# Side-chain replacements in a nanobody against a bacterial Aha1-family protein

The target was a bacterial Activator of Hsp90 ATPase 1 family protein, possibly a single domain of it.

Target sequence: MQSPFPHLLEEFVVVTAPMERVERVITDEALMKRWMSPAVQFTPLDGWQFERGARWRLRLTGVGPLLEAGYVVVERRPGLVLWAFDGFWEGFDAWQWLPWQERSDQTLIHNRVEYRLRVPGLDLIWPLTVAPLMKLDAQAQMVRLRQICEQREAVQFQP

Starting nanobody, numbered sequentially along the chain: QVQLQESGGGLVQAGGSLRLSCAASGTLDIILMMGWYRQAPGKEREFVAAIVGESFTMYADSVKGRFTISRDNAKNTVYLQMNSLKPEDTAVYYCAVTEWLNGGGGFKYYWGQGTQVTVSS

Structure prediction before any mutation:
């Protein structure tokens, strides 16, 4: 049976780094700013934290002037963060990182976003315009994320 | 494995109320979303309401203010309280559940068989 949300953005990457390093790269403020897409302004509203109930705001800067959504962390576990969001789009944004093939030196990173659009008429142009650009952007984001996870000097302790 | 059991549909006059229930039985990992969709004859299935996680609610504009979604986490049951019903609300209502499998198993989607809601004028 298909997802109840009409739009899907999903990316995977396997990185040669232990899960603990991946967790730091995904959640650290300085590191996230290096891999996060420049087309997205993702701003904490309750300080830099990923606890259940933490609020964030997303704004798209490359596609129209004020497309904005509110995000809330709805689940947080080791190796897992889930946001729910609403605004110009509604849905969930799921991140999971876990050992790859039971190896401690490799981690699978999985990001899945399922959503629907709330702006009338936007569904007509989105699949042919914004969605393909979002896919390329998400792929580039995962490449940057992998590079940071695998670069020993970049991760090794700029506290 | 996981089964959805819907109840609460029926015939009601315009302005009336109904309460739909959907219980998810079986062993579930992370219940990412529980929600309601509807399909009128000859139309596409459309979103009605959802809860993401335990408490983040979403509503279609056409039902906002009239419908309330809620969840009983202990029973893995989602409810849809439908007030001020209109003939336009007539449809088969489907329960939907998204499970997120811990440990890399991915996502699973469950759909109920549907319950008819008919609103007479």
């Amino acid at each position: 049976m298909q997802s109840p949300f009409p739009h899907l953005l999903e990316e995977f990457v396997v990185v040669t780094a232990p899960m603990e390093r991946v967790e730091r790269v995904i959640t650290d403020e300085a590191l996230m700013k290096r891999w996060m897409s420049p087309a997205v302004q993702f701003t904490p509203l309750d300080g830099w934290q990923f606890e259940r109930g933490a609020r964030w705001r997303l704004r798209l800067t490359g596609v129209g002037p004020l497309l904005e959504a509110g995000y809330v962390v709805v689940e947080r576990r080791p190796g897992l963060v889930l946001w729910a969001f609403d605004g110009f789009w509604e849905g969930f944004d799921a991140w999971q990182w876990l050992p790859w093939q039971e190896r401690s030196d490799q981690t699978l990173i999985h990001n899945r976003v399922e959503y629907r659009l709330r702006v009338p008429g936007l569904d007509l142009i989105w699949p042919l315009t914004v969605a393909p650009l979002m896919k390329l952007d998400a792929q580039a984001q995962m490449v940057r994320l992998r590079q940071i996870c695998e670069q020993r000097e970049a991760v090794q302790f700029q506290p | 494995q996981v089964q959805l059991q819907e109840s609460g549909g029926g015939l009601v006059q315009a302005g009336g109320s109904l309460r739909l229930s959907c219980a998810a039985s079986g062993t579930l990992d992370i219940i990412l979303m529980m929600g309601w969709y509807r399909q009128a004859p000859g139309k596409e299935r459309e979103f009605v309401a959802a809860i993401v996680g335990e408490s983040f609610t979403m509503y279609a504009d056409s039902v906002k203010g009239r419908f309330t979604i809620s969840r009983d986490n202990a029973k893995n049951t989602v409810y849809l309280q439908m007030n001020s019903l209109k003939p336009e609300d007539t449809a088969v209502y489907y329960c939907a559940v998204t499970e997120w499998l811990n440990g890399g198993g991915g996502f699973k989607y469950y759909w109920g068989q549907g319950t008819q809601v008919t609103v007479s004028s």

All structures and binding effects below were computed and would need experimental confirmation.

## Round 1: I30N, W100S, F107L

Replacing I30N, W100S and F107L together greatly loosened the predicted hold on the target. In CDR1, I30 had rested against target R77. In CDR3, W100 had covered target L80, L82 and A94–Q96, and F107 had met target F92, A94, H110 and R112. No reliable pose emerged, plausibly because two large rings had left a mostly nonpolar strand surface.

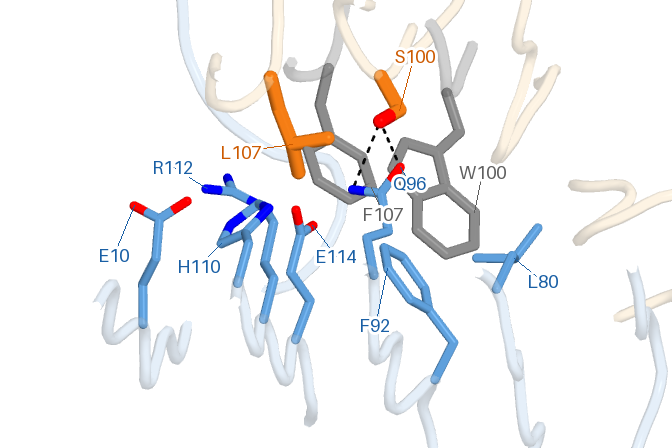
F107L and W100S near target L80, F92, Q96 and R112, with old side chains gray, new ones orange and target residues blue. In every panel, a dashed line is a polar contact in that particular model; a bond that most other predictions lack is treated as absent in the text.

## Round 2: M33Y, F56S

The predicted effect of M33Y and F56S on affinity was strongly detrimental. M33 (CDR1) had touched target P4, while F56 (CDR2) had lain across target V72 and A84–D86. The variant could not be placed confidently. Serine would leave that patch uncovered, and tyrosine might crowd position 33.

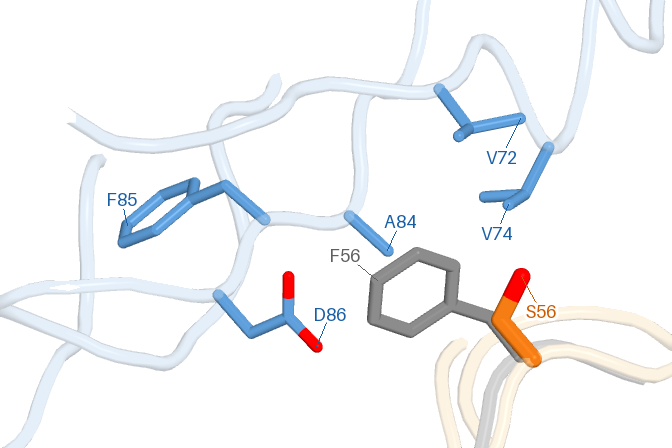
F56S overlaid on the earlier pose, with target V72 and A84–D86.

## Round 3: I30G, V52I, F107I

I30G with V52I and F107I probably bound far more loosely than the current lead, still the starting design. The pose shifted, and G30 lost target R77. In CDR2, I52 added target F5 and F92 to valine's contact with A84, but I107 retained only target R112. Binder D61 lost its salt bridge to target R118, and binder W100 left target L82 and W95. The local gain apparently could not offset these losses.

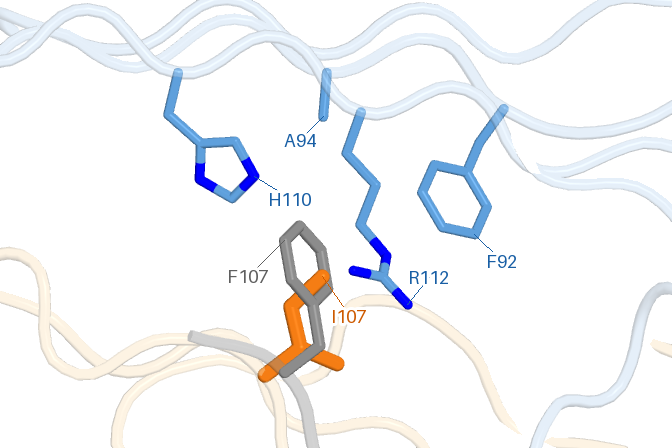
F107I with target F92, A94, H110 and R112.

## Round 4: I30M, F107K

For the I30M, F107K variant, predicted binding deteriorated sharply, and no dependable pose remained. Methionine kept position 30 nonpolar, but lysine put a positive charge where the phenyl ring had met target F92 and R112, suggesting repulsion as well as lost packing.

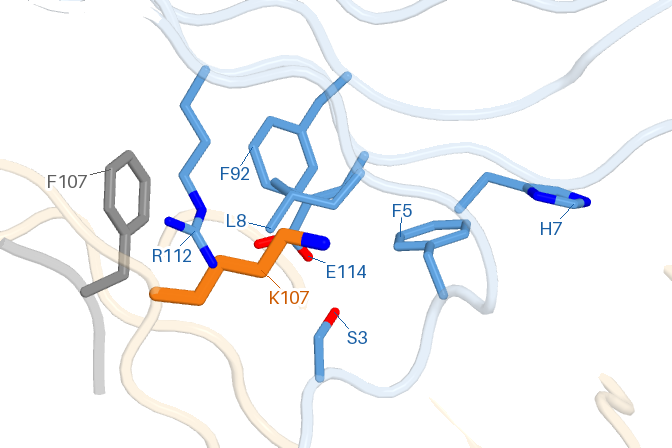
F107K overlaid on the earlier pose, with target F92, R112 and E114.

## Round 5: L32F, G53S, Y59T

In the model, L32F, G53S and Y59T left the binder much worse at binding. L32 (CDR1) had nestled against target L82 and F92. In CDR2, G53 had grazed target V74, and the Y59 backbone had hydrogen-bonded to target R118. The complex was unresolved; since threonine keeps that backbone, crowding by binder F32 was one possible cause.

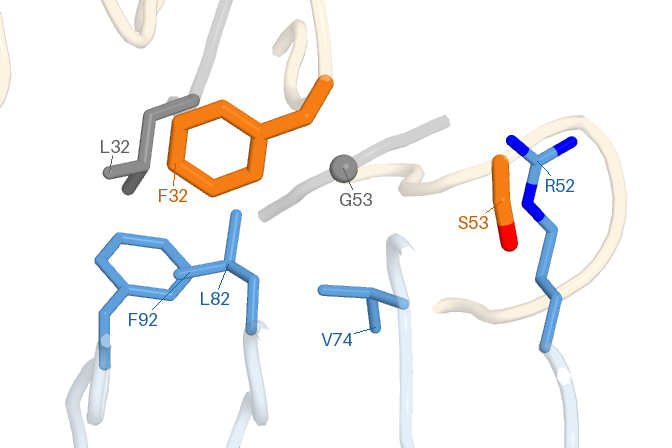
L32F and G53S with target R52, V74, L82 and F92.

## Round 6: F56N, G104N, Y109E

With F56N, G104N and Y109E, the predicted hold became far looser. In CDR3, G104 had only skimmed target Q96 and L98, whereas Y109 had lain along target M1–P4 and hydrogen-bonded to target R112 and E114. No credible pose survived. Glutamate might repel target E114, and asparagine would replace little of binder F56's nonpolar surface.

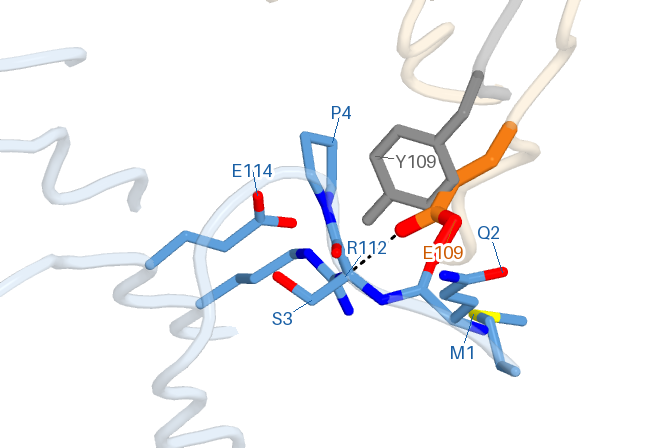
Y109E with target M1–P4, R112 and E114.

## Round 7: I30Q, Y109D

The effect of I30Q and Y109D on computed affinity was severely unfavorable, leaving the binding mode uncertain. Glutamine made the contact with target R77 polar. Aspartate brought an acid near target E114 and was probably too short to reproduce tyrosine's packing.

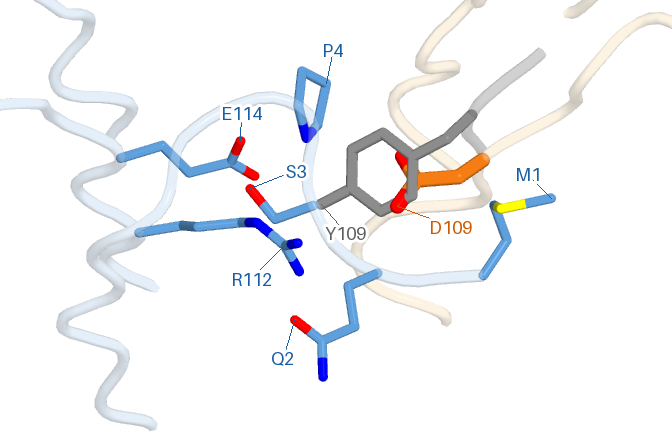
Y109D with target M1–P4, R112 and E114.

## Round 8: F56L, Y59T, N102D

F56L with Y59T and N102D was predicted to bind much less tightly than the current lead, without a settled pose. Leucine lacked the flat ring that had spanned target V72 and A84–D86. In CDR3, aspartate removed the side-chain donor of N102, which had hydrogen-bonded to target Q96. Either loss, or the accompanying Y59T, could have contributed.

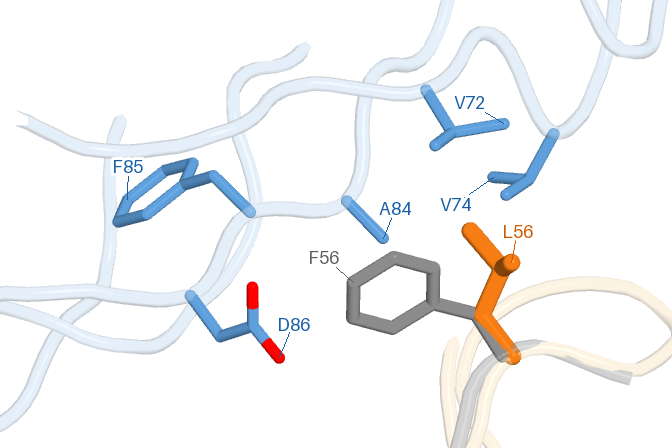
F56L overlaid on the earlier pose, with target V72 and A84–D86.

## Round 9: L32M, G53D, A96V

For the L32M, G53D, A96V variant, predicted binding improved, and it became the current lead. M32 kept leucine's contacts with target L82 and F92 and also reached V74, perhaps through its longer, flexible side chain. D53 and V96 (CDR3) made no stable contact, where their predecessors had brushed target V74 and P4, respectively.

Nearby, binder D29 gained a salt bridge to target R77, and binder I30 reached target E75 and L82. Binder M33 and Y37 lost their packing and backbone hydrogen bond, respectively, at target P4, and binder V52 left target A84. CDR1 seemed better seated, although no single replacement could be credited.

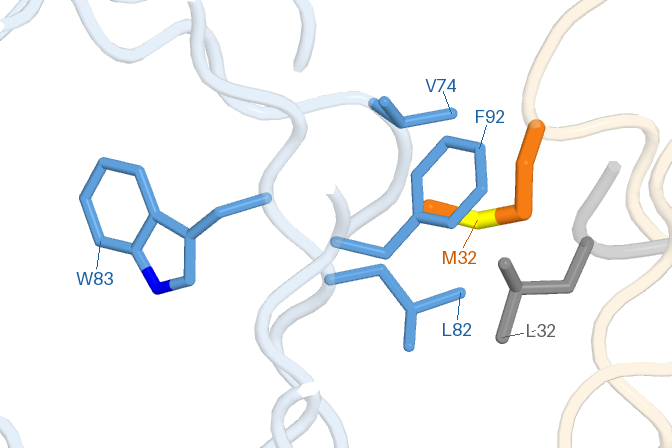
L32M with target V74, L82, W83 and F92.

## Round 10: T98L, Y109N, Y110R

In the model, the CDR3 replacements T98L, Y109N and Y110R weakened binding greatly. In the current lead, T98 had touched target F92, Y110 had met target M1, and Y109 had bridged target Q2–F5, F92 and E114. The variant had no trustworthy placement. Asparagine probably could not span that distance, and leucine might have overfilled position 98.

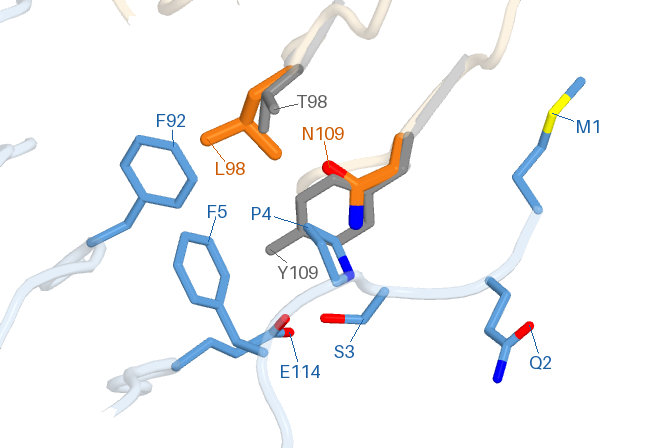
Y109N and T98L overlaid on the earlier pose, with target M1–F5, F92 and E114.

## Round 11: M32K, F107L, Y109L

M32K, F107L and Y109L made the predicted hold far looser, with no convincing pose. All three original side chains had converged on target F92. Lysine put charge into a nonpolar cluster, while the leucines removed both rings and the hydrogen bond to target E114, any of which could have mattered.

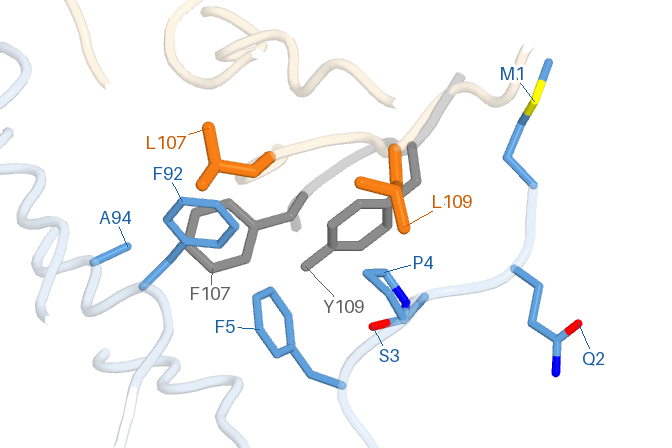
Y109L and F107L overlaid on the earlier pose, with target P4, F5, F92 and A94.

## Round 12: T98S, G106R

The predicted effect of T98S and G106R on affinity was beneficial, and both were carried into the current lead. S98 still met target F92, and R106 (CDR3), like glycine, only grazed target R112. Elsewhere, binder N102 gained backbone and side-chain hydrogen bonds to target Q96, and framework W111 regained target M1. The replaced residues' own contacts did not explain the gain; CDR3 may have settled differently.

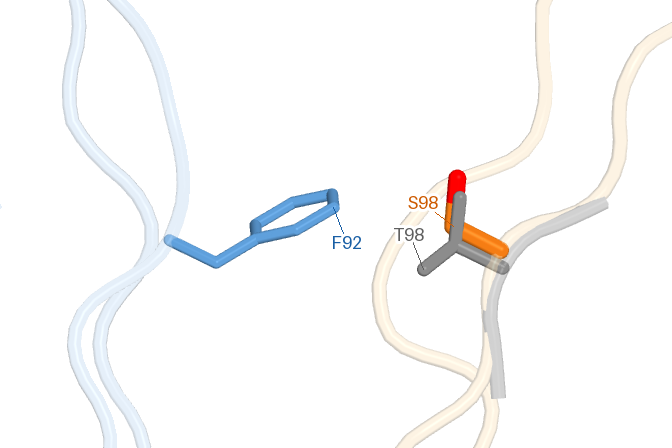
T98S with target F92.

## Round 13: I30E, M32V, M33W

I30E with M32V and M33W probably bound far more weakly than the current lead. I30 had lain against target E75, R77 and L82, and both methionines against target F92. No pose was assigned with confidence. Glutamate might clash with target E75's charge, valine fall short of target V74, and tryptophan prove too bulky.

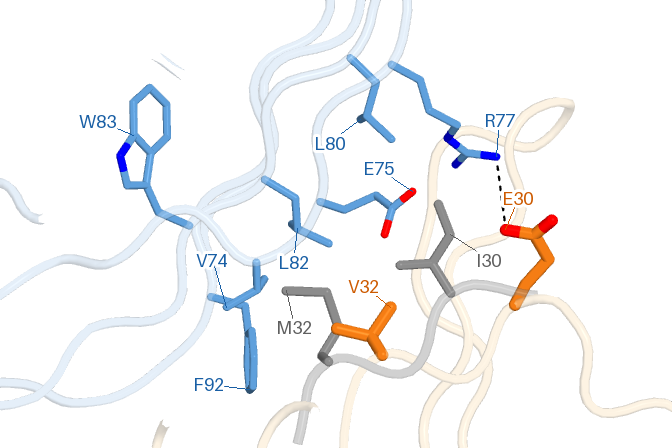
M32V and I30E with target V74, E75, R77, L82 and F92.

## Round 14: M33Y, V52L

For the M33Y, V52L variant, computed binding declined steeply and the pose became indeterminate. Binder M33 had contacted target F92, and binder V52 target V72. Both replacements added bulk, suggesting limited room at one or both positions.

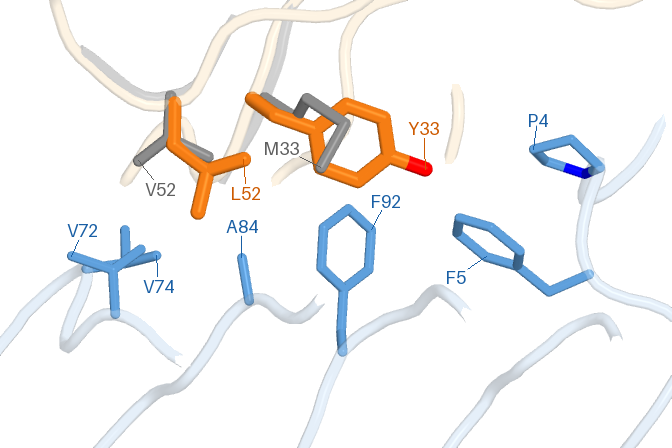
V52L and M33Y overlaid on the earlier pose, with target V72, A84 and F92.

## Round 15: F56S, N102D, G105D

In the model, F56S, N102D and G105D left a much poorer binder with no reliable orientation. F56 had by then covered target G70–V72 and A84–D86, which serine could hardly match. N102D altered a hydrogen-bond partner of target Q96, and G105D (CDR3) added an acid where glycine had skirted target E10, Q96, H110 and R112.

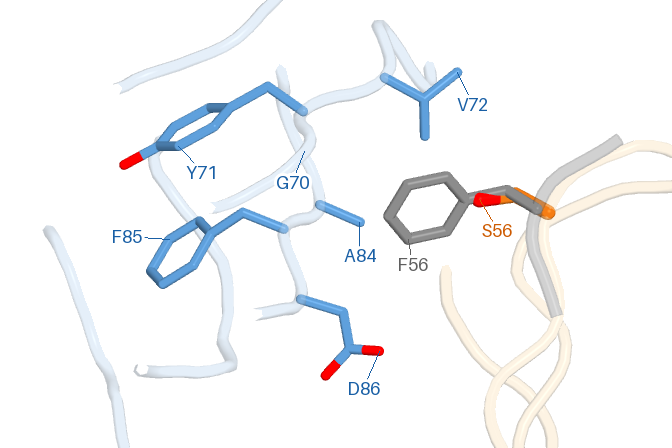
F56S overlaid on the earlier pose, with target G70–V72 and A84–D86.

## Round 16: Y59H, S98D

Y59H and S98D loosened the predicted hold drastically, leaving no clear pose. Binder Y59 had only a marginal contact with target R118, whereas binder S98 had sat against target F92. Burying a carboxylate beside that ring seemed the likelier liability.

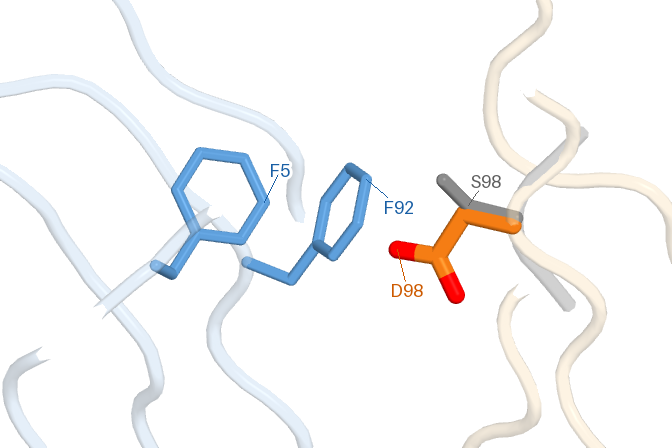
S98D overlaid on the earlier pose, with target F5 and F92.

## Round 17: M32L, W100S, N102R

The expected effect of M32L, W100S and N102R on affinity was highly detrimental, and the binder could not be positioned reliably. Leucine had been accommodated at position 32 initially. Suspicion therefore fell more on losing tryptophan's cover of target L80, L82 and A94, or asparagine's hydrogen bonds to target Q96.

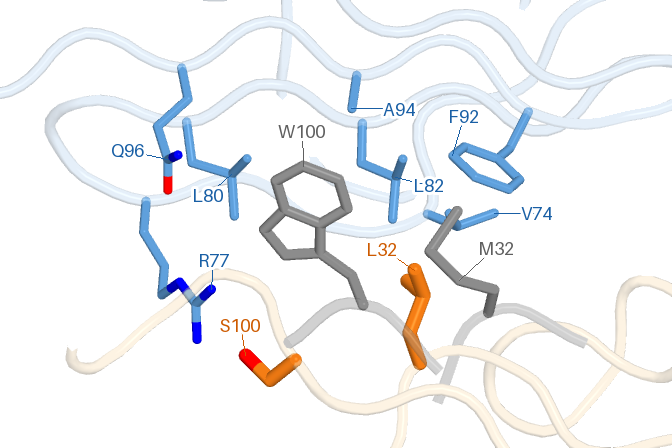
W100S and M32L with target V74, L80, L82, F92 and A94.

## Round 18: I30Q, G105E, R106F

I30Q with G105E and R106F was predicted to bind far more loosely than the current lead, and its pose was doubtful. Glutamine placed a polar group against target L82. Binder positions 105 and 106 had only brushed the target around R112, so their contacts explained little, although glutamate may have restricted the loop.

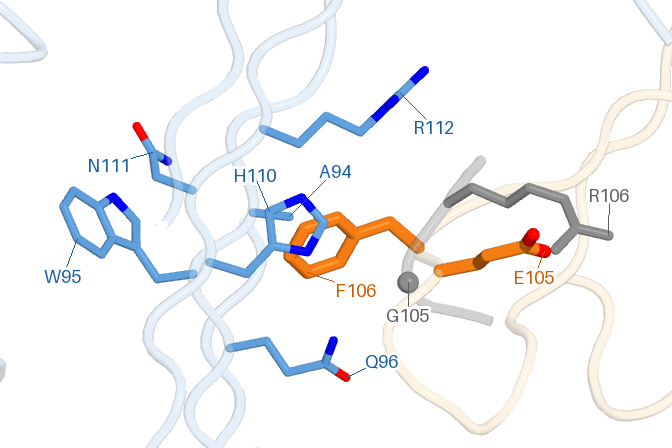
R106F and G105E with target Q96, H110 and R112.

## Final design and target preferences

The best design came from round 12 and carried L32M, G53D, A96V, T98S and G106R. It had a confidently modelled interface and was predicted to bind far better than the start.

Final sequence: QVQLQESGGGLVQAGGSLRLSCAASGTLDIIMMMGWYRQAPGKEREFVAAIVDESFTMYADSVKGRFTISRDNAKNTVYLQMNSLKPEDTAVYYCVVSEWLNGGGRFKYYWGQGTQVTVSS

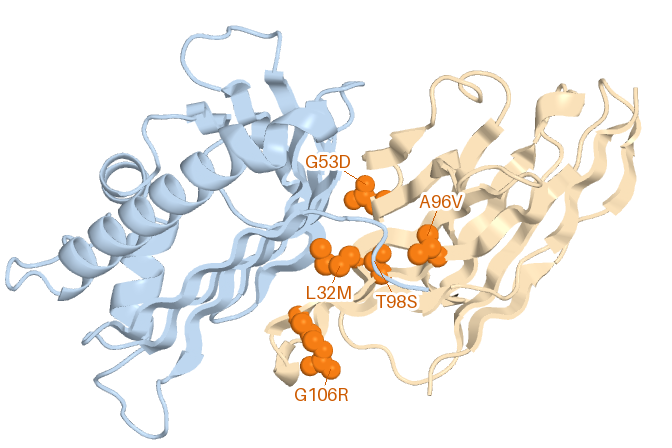
The final complex, with the target pale blue, the binder pale orange and side chains differing from the start as orange spheres.

Because replacements always came in groups, preferences at individual positions remained inferences. The predictions favored four binder aromatics: F56 across target G70–V72 and A84–D86, W100 over target L80, L82 and A94, and F107 and Y109 beside target F92. Around these, they favored nonpolar binder residues of moderate size (I30, M32, M33 and V52) and a small, neutral residue at 98.

The favored polar links joined binder D29 to target R77, binder N102 to target Q96, and binder Y109 to target E114. Framework Y37, R45, Y94 and W111 contacted the target's N-terminal segment.

The predictions argued against replacing any of the four aromatics, even with another hydrophobic residue. They also disfavored extra bulk at binder positions 33 and 52, charge at 32 or 98 beside target F92, polar residues at 30, and acids at 109 near target E114.